Interviewer: Which surface of the target does this antibody Fv cover? The target is a DsrE/DsrF/DrsH-like family protein from Alicyclobacillaceae.

Its sequence is: MESEVLTLKLKKVVYFVARSENVPHVLQEALFRSPTQNVTIFFDLDGARALDEHYARLISQEKKINLFQLLQQARDAGIEMFVCQMNVMESCQIHCLDGIASAGVVTFLEYSYEADAIFSY

The starting design is: VH: EVQLQESGPSLVKPSQTLSLTCSVTGDSVTRNRRSWIRKFPGNKLEYMGYIDPKGSTEYHPSLKSRISITRDTSKNQYYLQLNSVTTEDTATYYCASLRNIVWGAGTTVTVSS VL: DIVLTQSPATLSVTPGDSVSLSCRASQSVLQGLHWYQQKSHESPRLLIKYADTLESGIPSRFSGSGSGTDFTLSINSVETEDFGMYFCQQSYSNLLTFGGGTKLEIK

Folding the sequences together gives this model.
Amino acid sequence: MESEVLTLKLKKVVYFVARSENVPHVLQEALFRSPTQNVTIFFDLDGARALDEHYARLISQEKKINLFQLLQQARDAGIEMFVCQMNVMESCQIHCLDGIASAGVVTFLEYSYEADAIFSY
Amino acid sequence: EVQLQESGPSLVKPSQTLSLTCSVTGDSVTRNRRSWIRKFPGNKLEYMGYIDPKGSTEYHPSLKSRISITRDTSKNQYYLQLNSVTTEDTATYYCASLRNIVWGAGTTVTVSS
Amino acid sequence: DIVLTQSPATLSVTPGDSVSLSCRASQSVLQGLHWYQQKSHESPRLLIKYADTLESGIPSRFSGSGSGTDFTLSINSVETEDFGMYFCQQSYSNLLTFGGGTKLEIK
């Protein structure tokens, strides 16, 4: 009885990123949380453009960071990342890093329903 | 500073199972993807596979039928098991992590009668 | 599998020469291409990450360039400690692959 009550529960945190300028900050914060929290990121609207090679390079130059490294670090840290399939995002489908899956609004709502915190950027 | 160190036998007979351990210090074994890589005589490198933070694995297709990568979080270690070895499995084996691109010192395993 | 083809297989130079090593990918790996040095009896040492970013502690005579399928490692004024094997590696896919290596040797 008592052993069944002692199950550890990680907080579930969901990020919704709609503006590409916020993607570096969201990745950095998600990486900070990932050792102790179950983090998921949804890239939608302009936020999905940060997954395109050209715009990722521009963002990296402007923010003086390496966005490709942050994305690969997040993948390797086990952060689940989704790009929303309701957008016309031809560049992402062609150039997306392995480990970023396509998802629709239903998937976002399912993760959000179970989340302990949701952040919108 | 993250450090990785391989341990295990240096000699394994054909048809046996090769078992290696990677001890992780300076980081939790679950914090990042943990990999096994081998270098054959002649300097060819092969990525054998990985275990990710959630415990999921993916293996090189040529090894998929006989490889297993597991971990023990209480010991902060992860493991390679390669079944049914042949002399073609003679190599230097490295544990590696993609985060910070860290490699162990390597351990040479010879498969011979 | 993403195949990485390194050329030349062997490069013989005199210390002080400047050299370039090539790595070609069979498909785009974006900037997910890394360069390693391996000397005899040592672990691989990361030199350049993400095509063009110098790893901390690596001498500035090393540099990387390229994107997509064509990548170059450059060594400006080779020093005697630079001789050894050089490998490229892609991290674009979940299953990593390595190039066959270039041996840098003294002429």

Designer: It covers a largely helical face and the adjoining loops. The light chain lies over target Glu53, Phe68, Gln72, Arg75 and the loop from His95 to Asp98, while the heavy chain meets Pro35 and Asp76 to Gly78. Numbering runs sequentially along each chain, not by an antibody scheme. All structures and outcomes here are computed, not measured. Each variant is compared with the reference, meaning the best design so far.

Interviewer: What happens with heavy-chain R31K and light-chain H34L?

Designer: The variant ranks far lower than the start. Heavy-chain Arg31 in CDR-H1 rests against target Pro35, while light-chain His34 in CDR-L1 has no consistent target contact. The variant cannot be placed reliably on the target, so the contacts do not reveal which swap does the harm.

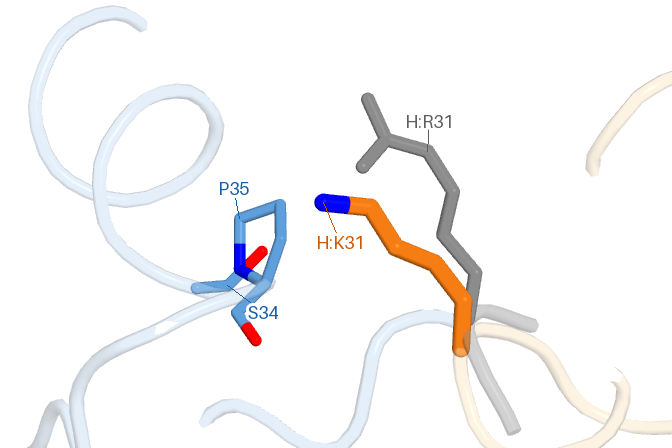
Heavy-chain R31K is overlaid on the reference pose near target Ser34 and Pro35, with the old side chain gray, the new one orange and target residues blue. Only one of the repeated predictions is pictured each time, with dashes for its possible hydrogen bonds; the description keeps to bonds found in a majority of the models.

Interviewer: And light-chain Y50N with N94K?

Designer: The modelled interface deteriorates sharply. In the reference, Tyr50 in CDR-L2 lies against target Gln69 and Gln72, and the backbone of Asn94 in CDR-L3 hydrogen-bonds to target Asp98. The new pose is uncertain, but asparagine may be too small to replace the ring at position 50.

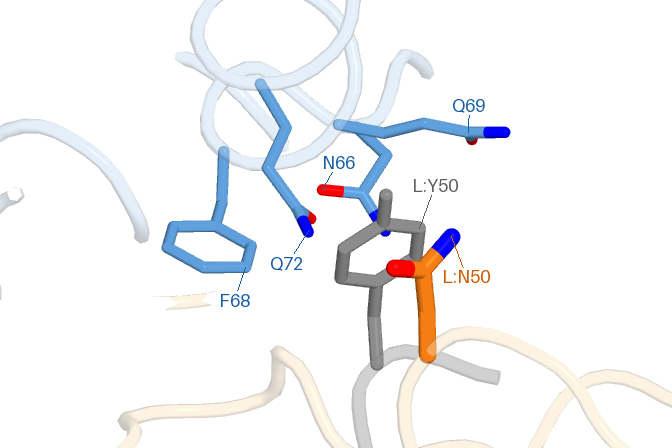
Light-chain Y50N is shown with target Phe68, Gln69 and Gln72.

Interviewer: How about light-chain Y50S with S91H?

Designer: This ranks far lower, with no dependable pose. Besides removing the Tyr50 ring, it replaces Ser91 in CDR-L3, which hydrogen-bonds to target Gln72 through its hydroxyl and to Arg75 through its backbone. Histidine may be too bulky there.

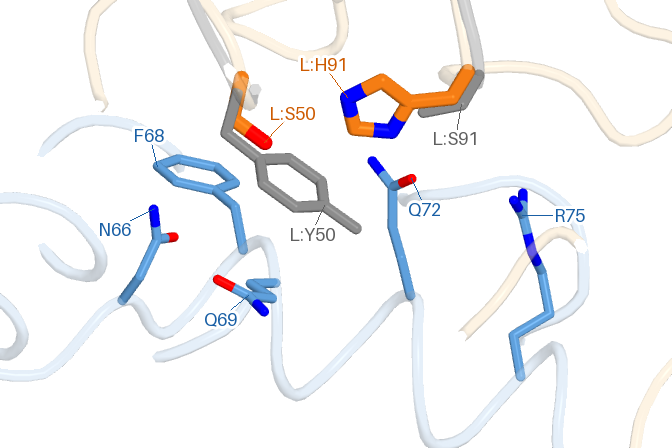
Light-chain Y50S and S91H are overlaid on the reference pose near target Gln69, Gln72 and Arg75.

Interviewer: What do heavy-chain N32H and L98P do?

Designer: The ranking is essentially unchanged, so the reference stays. Asn32 in CDR-H1 and Leu98 in CDR-H3 only graze target Asp76, and neither replacement keeps a regular contact. Light-chain Asn94 gains a hydrogen bond to target Arg75, with no net benefit.

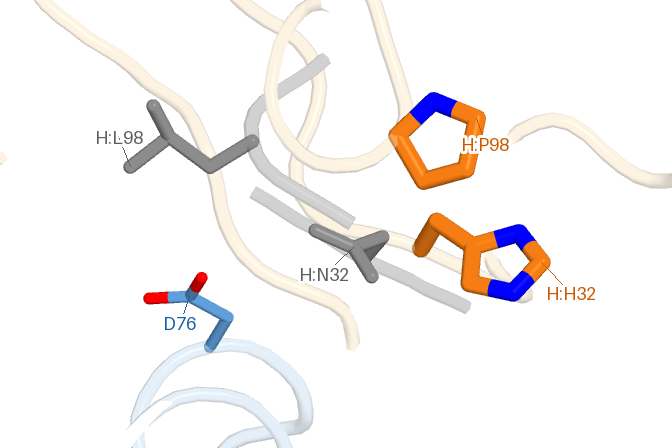
Heavy-chain N32H and L98P appear beside target Asp76.

Interviewer: What about light-chain Q31N and S91Y?

Designer: The modelled interface deteriorates badly, and the binder's position becomes unclear. Gln31 in CDR-L1 merely brushes target Phe68, whereas Ser91 bonds to target Gln72. A large ring at that small polar site is the likelier cause, though the pair is not separated.

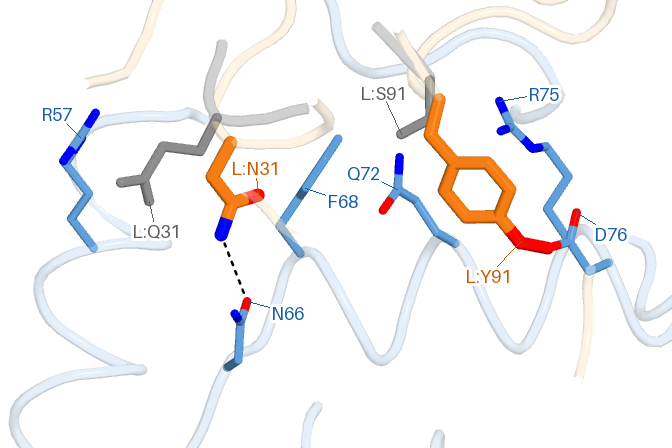
Light-chain S91Y and Q31N appear with target Arg57, Phe68, Gln72 and Arg75.

Interviewer: And light-chain Y50K with S91I?

Designer: That variant ranks far lower. It gives up both the ring and the hydroxyl that meet target Gln72, and no trustworthy pose emerges. Lysine offers no flat face and isoleucine's side chain cannot hydrogen-bond, so either could contribute.

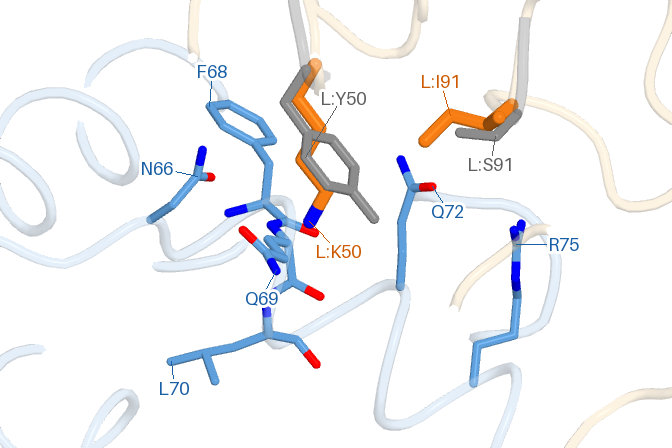
Light-chain Y50K and S91I are overlaid on the reference pose near target Gln69, Gln72 and Arg75.

Interviewer: How does heavy-chain P53L fare with light-chain S91T?

Designer: It ranks lower. Heavy-chain Pro53 in CDR-H2 sits against target Ala77 and Gly78. Threonine keeps a hydroxyl at light-chain 91, perhaps explaining the milder loss, but the pose is too uncertain to say whether it reaches target Gln72.

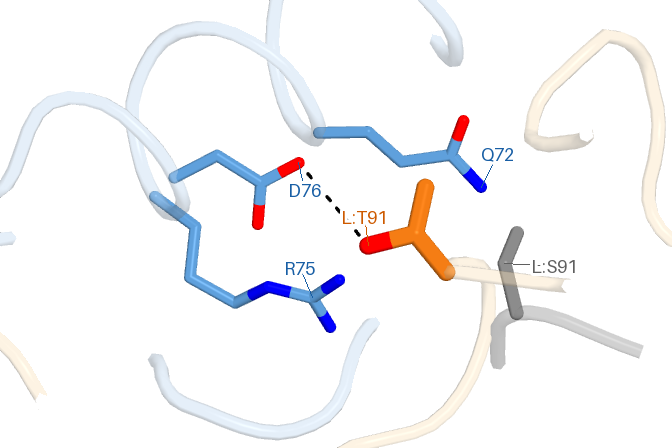
Light-chain S91T is shown with target Gln72, Arg75 and Asp76.

Interviewer: What comes of light-chain L30K and H34Y?

Designer: A steep deterioration of the modelled interface. Leu30 in CDR-L1 nestles against target Glu53, Phe68 and His95, while His34 makes no lasting contact. Lysine might seem a match for the glutamate, but the site may need nonpolar bulk. Without a reliable pose, Tyr34 also remains suspect.

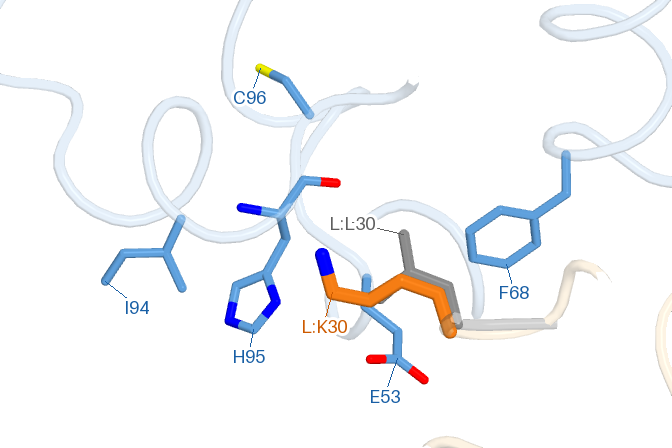
Light-chain L30K is overlaid on the reference pose near target Glu53, Phe68 and His95.

Interviewer: And light-chain L30W with Y92F?

Designer: The modelled interface improves greatly, and this becomes the reference. Trp30 still meets target Glu53 and Phe68, leaves His95, and reaches Leu51, Asp52 and Leu97. In CDR-L3, Phe92 loses tyrosine's hydrogen bond to the target Cys96 backbone but presses against Phe68 and Cys96 as well as Leu97, keeping its backbone bond to Arg75. Light-chain Ser28 also gains a hydrogen bond to target Glu53. Fuller coverage of this largely nonpolar patch probably explains the gain, though neither swap can take sole credit.

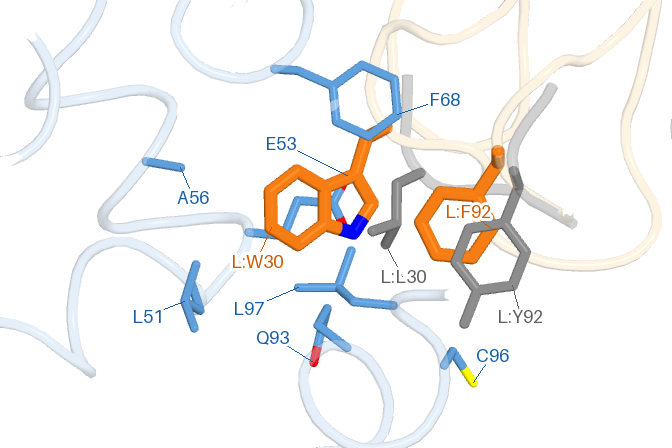
Light-chain L30W and Y92F appear among target Leu51, Glu53, Phe68, Cys96 and Leu97.

Interviewer: What about heavy-chain P53L with light-chain F92V?

Designer: It ranks lower than the new reference. Light-chain Val92 adds a backbone bond to target Asp98 but loses Cys96, and heavy-chain Leu53 lacks the contact proline now makes with target Asp76. Heavy-chain Arg33 also loses its backbone bond to that aspartate. Valine may be too short, or leucine may shift the heavy chain.

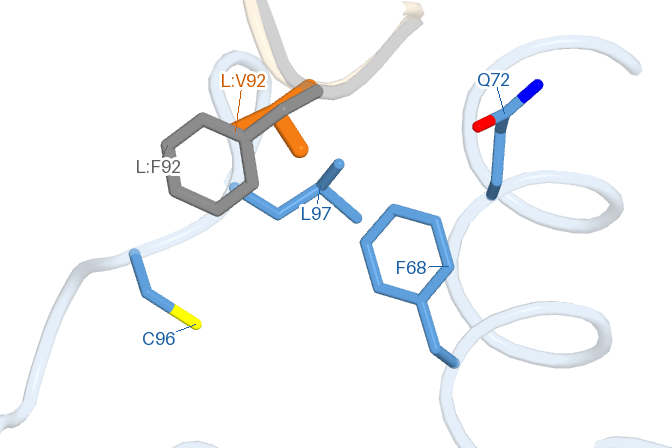
Light-chain F92V is shown with target Phe68, Cys96 and Leu97.

Interviewer: How do heavy-chain N32S and light-chain N94Y compare?

Designer: They rank about level with the reference and are not kept. Heavy-chain Ser32 skims target Asp76, as asparagine does. Light-chain Tyr94 retains the contacts with target Asp98, leans on Arg75 and Gly99, and hydrogen-bonds to the Gly99 backbone. The extra contacts bring no evident advantage.

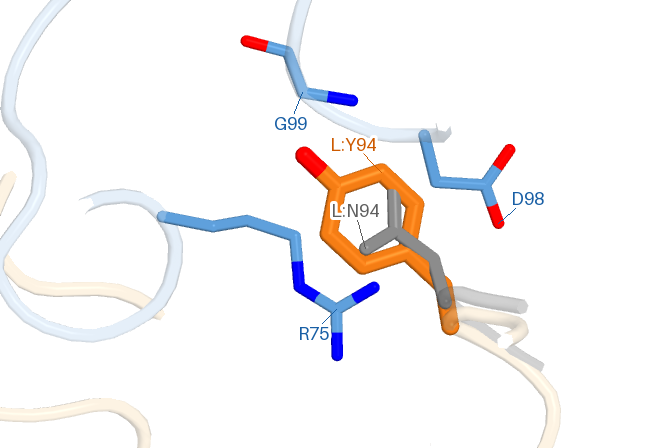
Light-chain N94Y appears beside target Arg75, Asp98 and Gly99.

Interviewer: And heavy-chain P53Y with R99K?

Designer: The modelled interface holds roughly steady, so the reference stands. Tyr53 gains a hydrogen bond to the target Gly78 backbone, while Lys99 in CDR-H3 drops arginine's faint contacts. Gains and losses may cancel, since the heavy-chain Lys54 salt bridge to target Glu80 disappears, as does the heavy-chain Arg33 backbone bond to target Asp76.

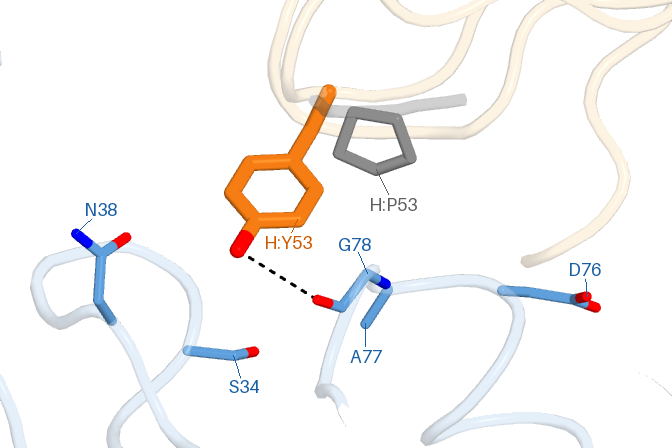
Heavy-chain P53Y is shown with target Asp76, Ala77 and Gly78.

Interviewer: What happens with light-chain W30F and F92H?

Designer: The variant ranks far lower. Phe30 keeps target Glu53 and Phe68 and picks up Cys96, but no longer reaches Leu51, Asp52 or Leu97. His92 loses target Phe68 and Cys96. A smaller ring beside a more polar one seems to cover this patch poorly.

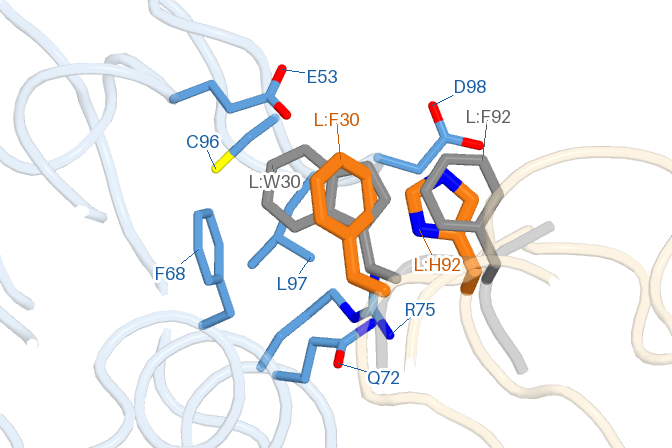
Light-chain W30F and F92H appear near target Glu53, Phe68, Cys96 and Leu97, with the old binder overlaid on the new pose.

Interviewer: And light-chain G32E with S93N?

Designer: The modelled interface deteriorates severely. Gly32 in CDR-L1 lies just within reach of target Phe68, whereas Glu32 meets Leu97. In CDR-L3, Asn93 settles against target Asp98, which serine only grazes. Meanwhile light-chain Phe92 loses target Phe68, and the heavy chain loses contacts with Pro35 and Gly78. A charged side chain beside the nonpolar patch may push the binder out of register.

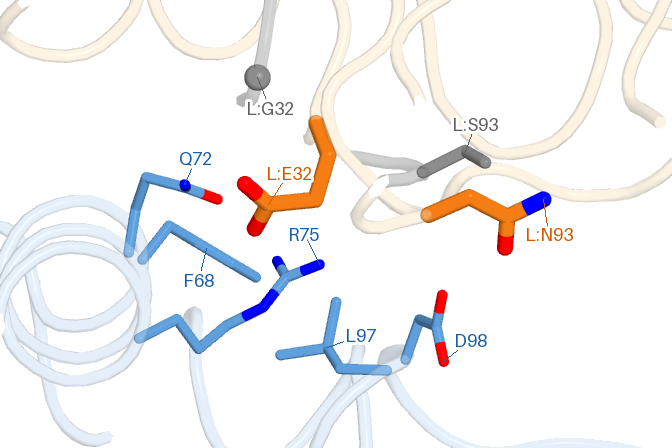
Light-chain G32E and S93N are shown with target Phe68, Leu97 and Asp98.

Interviewer: What do light-chain S28R and F92L do?

Designer: This variant ranks higher, and both swaps carry forward. Arg28 in CDR-L1 turns serine's hydrogen bond with target Glu53 into a salt bridge. Leu92 loses target Cys96 but retains Phe68, Leu97 and the backbone bond to Arg75. The charge pair plausibly helps, and position 92 apparently does not need a ring.

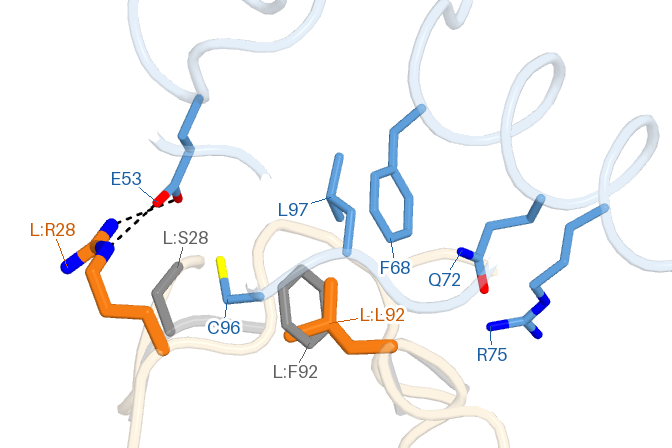
Light-chain F92L and S28R appear with target Glu53, Phe68, Arg75 and Leu97.

Interviewer: How about heavy-chain R33G with light-chain Y50R?

Designer: It ranks far lower, without a credible pose. Heavy-chain Arg33 in CDR-H1 forms a salt bridge with target Asp76 despite the like charge of Arg75 nearby, and glycine cannot do that. Light-chain Tyr50, here covering target Phe68, Gln69 and Gln72, goes too. Either loss could be responsible.

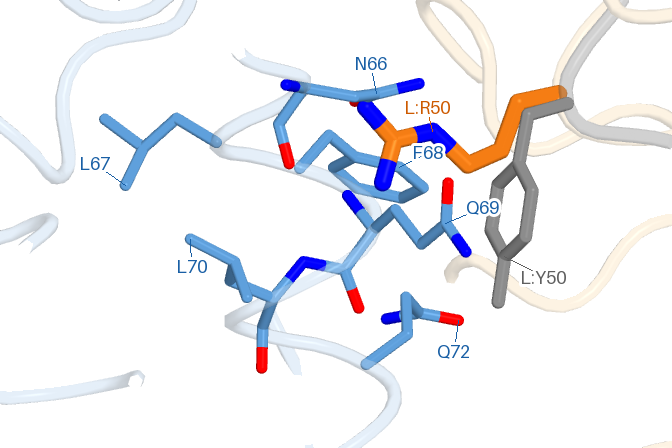
Light-chain Y50R is overlaid on the reference pose near target Phe68, Gln69 and Gln72.

Interviewer: And heavy-chain R99Y with light-chain Q31D?

Designer: The modelled interface improves, making this the reference. Where heavy-chain Arg99 only brushes target Asp76, Tyr99 lies against Leu31, Gln73 and Asp76 and bonds to Gln73 through its own backbone. Light-chain Asp31 replaces glutamine's glancing contacts with a salt bridge to target Arg57. Light-chain Trp30 loses target Leu97 but hydrogen-bonds to the His95 backbone. Both swaps seem to put underused positions to work, though their shares are unknown.

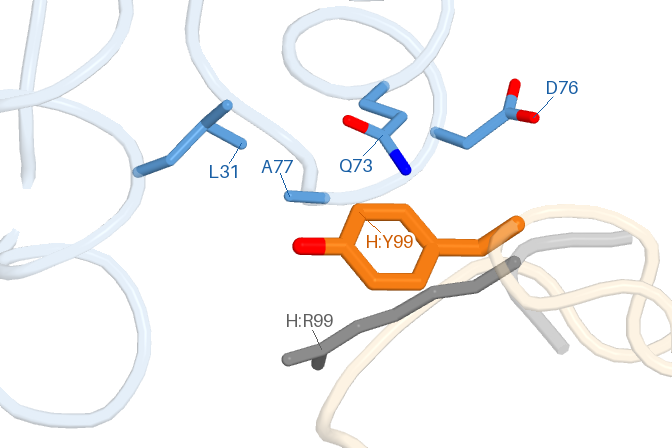
Heavy-chain R99Y is shown with target Leu31, Gln73, Asp76 and Ala77.

Interviewer: Which design is best overall?

Designer: That one, which ranks far higher than the start and has a confidently predicted interface. It carries heavy-chain R99Y and light-chain S28R, L30W, Q31D and Y92L.

Its sequence is: VH: EVQLQESGPSLVKPSQTLSLTCSVTGDSVTRNRRSWIRKFPGNKLEYMGYIDPKGSTEYHPSLKSRISITRDTSKNQYYLQLNSVTTEDTATYYCASLYNIVWGAGTTVTVSS VL: DIVLTQSPATLSVTPGDSVSLSCRASQRVWDGLHWYQQKSHESPRLLIKYADTLESGIPSRFSGSGSGTDFTLSINSVETEDFGMYFCQQSLSNLLTFGGGTKLEIK

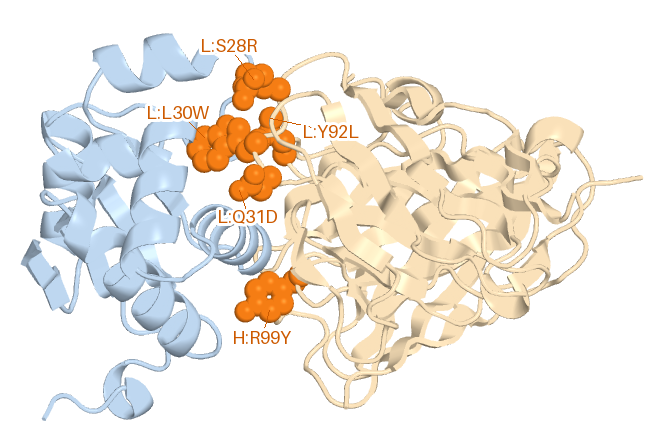
The whole final complex shows the target in pale blue and the binder in pale orange, with side chains that differ from the start as orange spheres.

Interviewer: So what does this target want from a binder?

Designer: The predictions favor nonpolar cover around target Phe68, from tryptophan at light-chain 30 and leucine or phenylalanine at 92. Beside it, they favor complementary charges, with light-chain Arg28 facing target Glu53 and light-chain Asp31 facing target Arg57. Target Gln72 is best served by the light-chain Tyr50 ring and the small Ser91 hydroxyl, while the CDR-L3 backbone holds target Arg75 and Asp98. On the heavy chain, the favored design pairs Arg33 with target Asp76 and Lys54 with target Glu80, and sets Tyr99 against target Leu31 and Gln73.

The predictions argue against replacing light-chain Tyr50 or Ser91, putting charge at light-chain 30 or 32, or removing heavy-chain Arg31 or Arg33. Because the swaps come in pairs, each preference is an inference, and added contacts alone do not guarantee stronger predicted binding.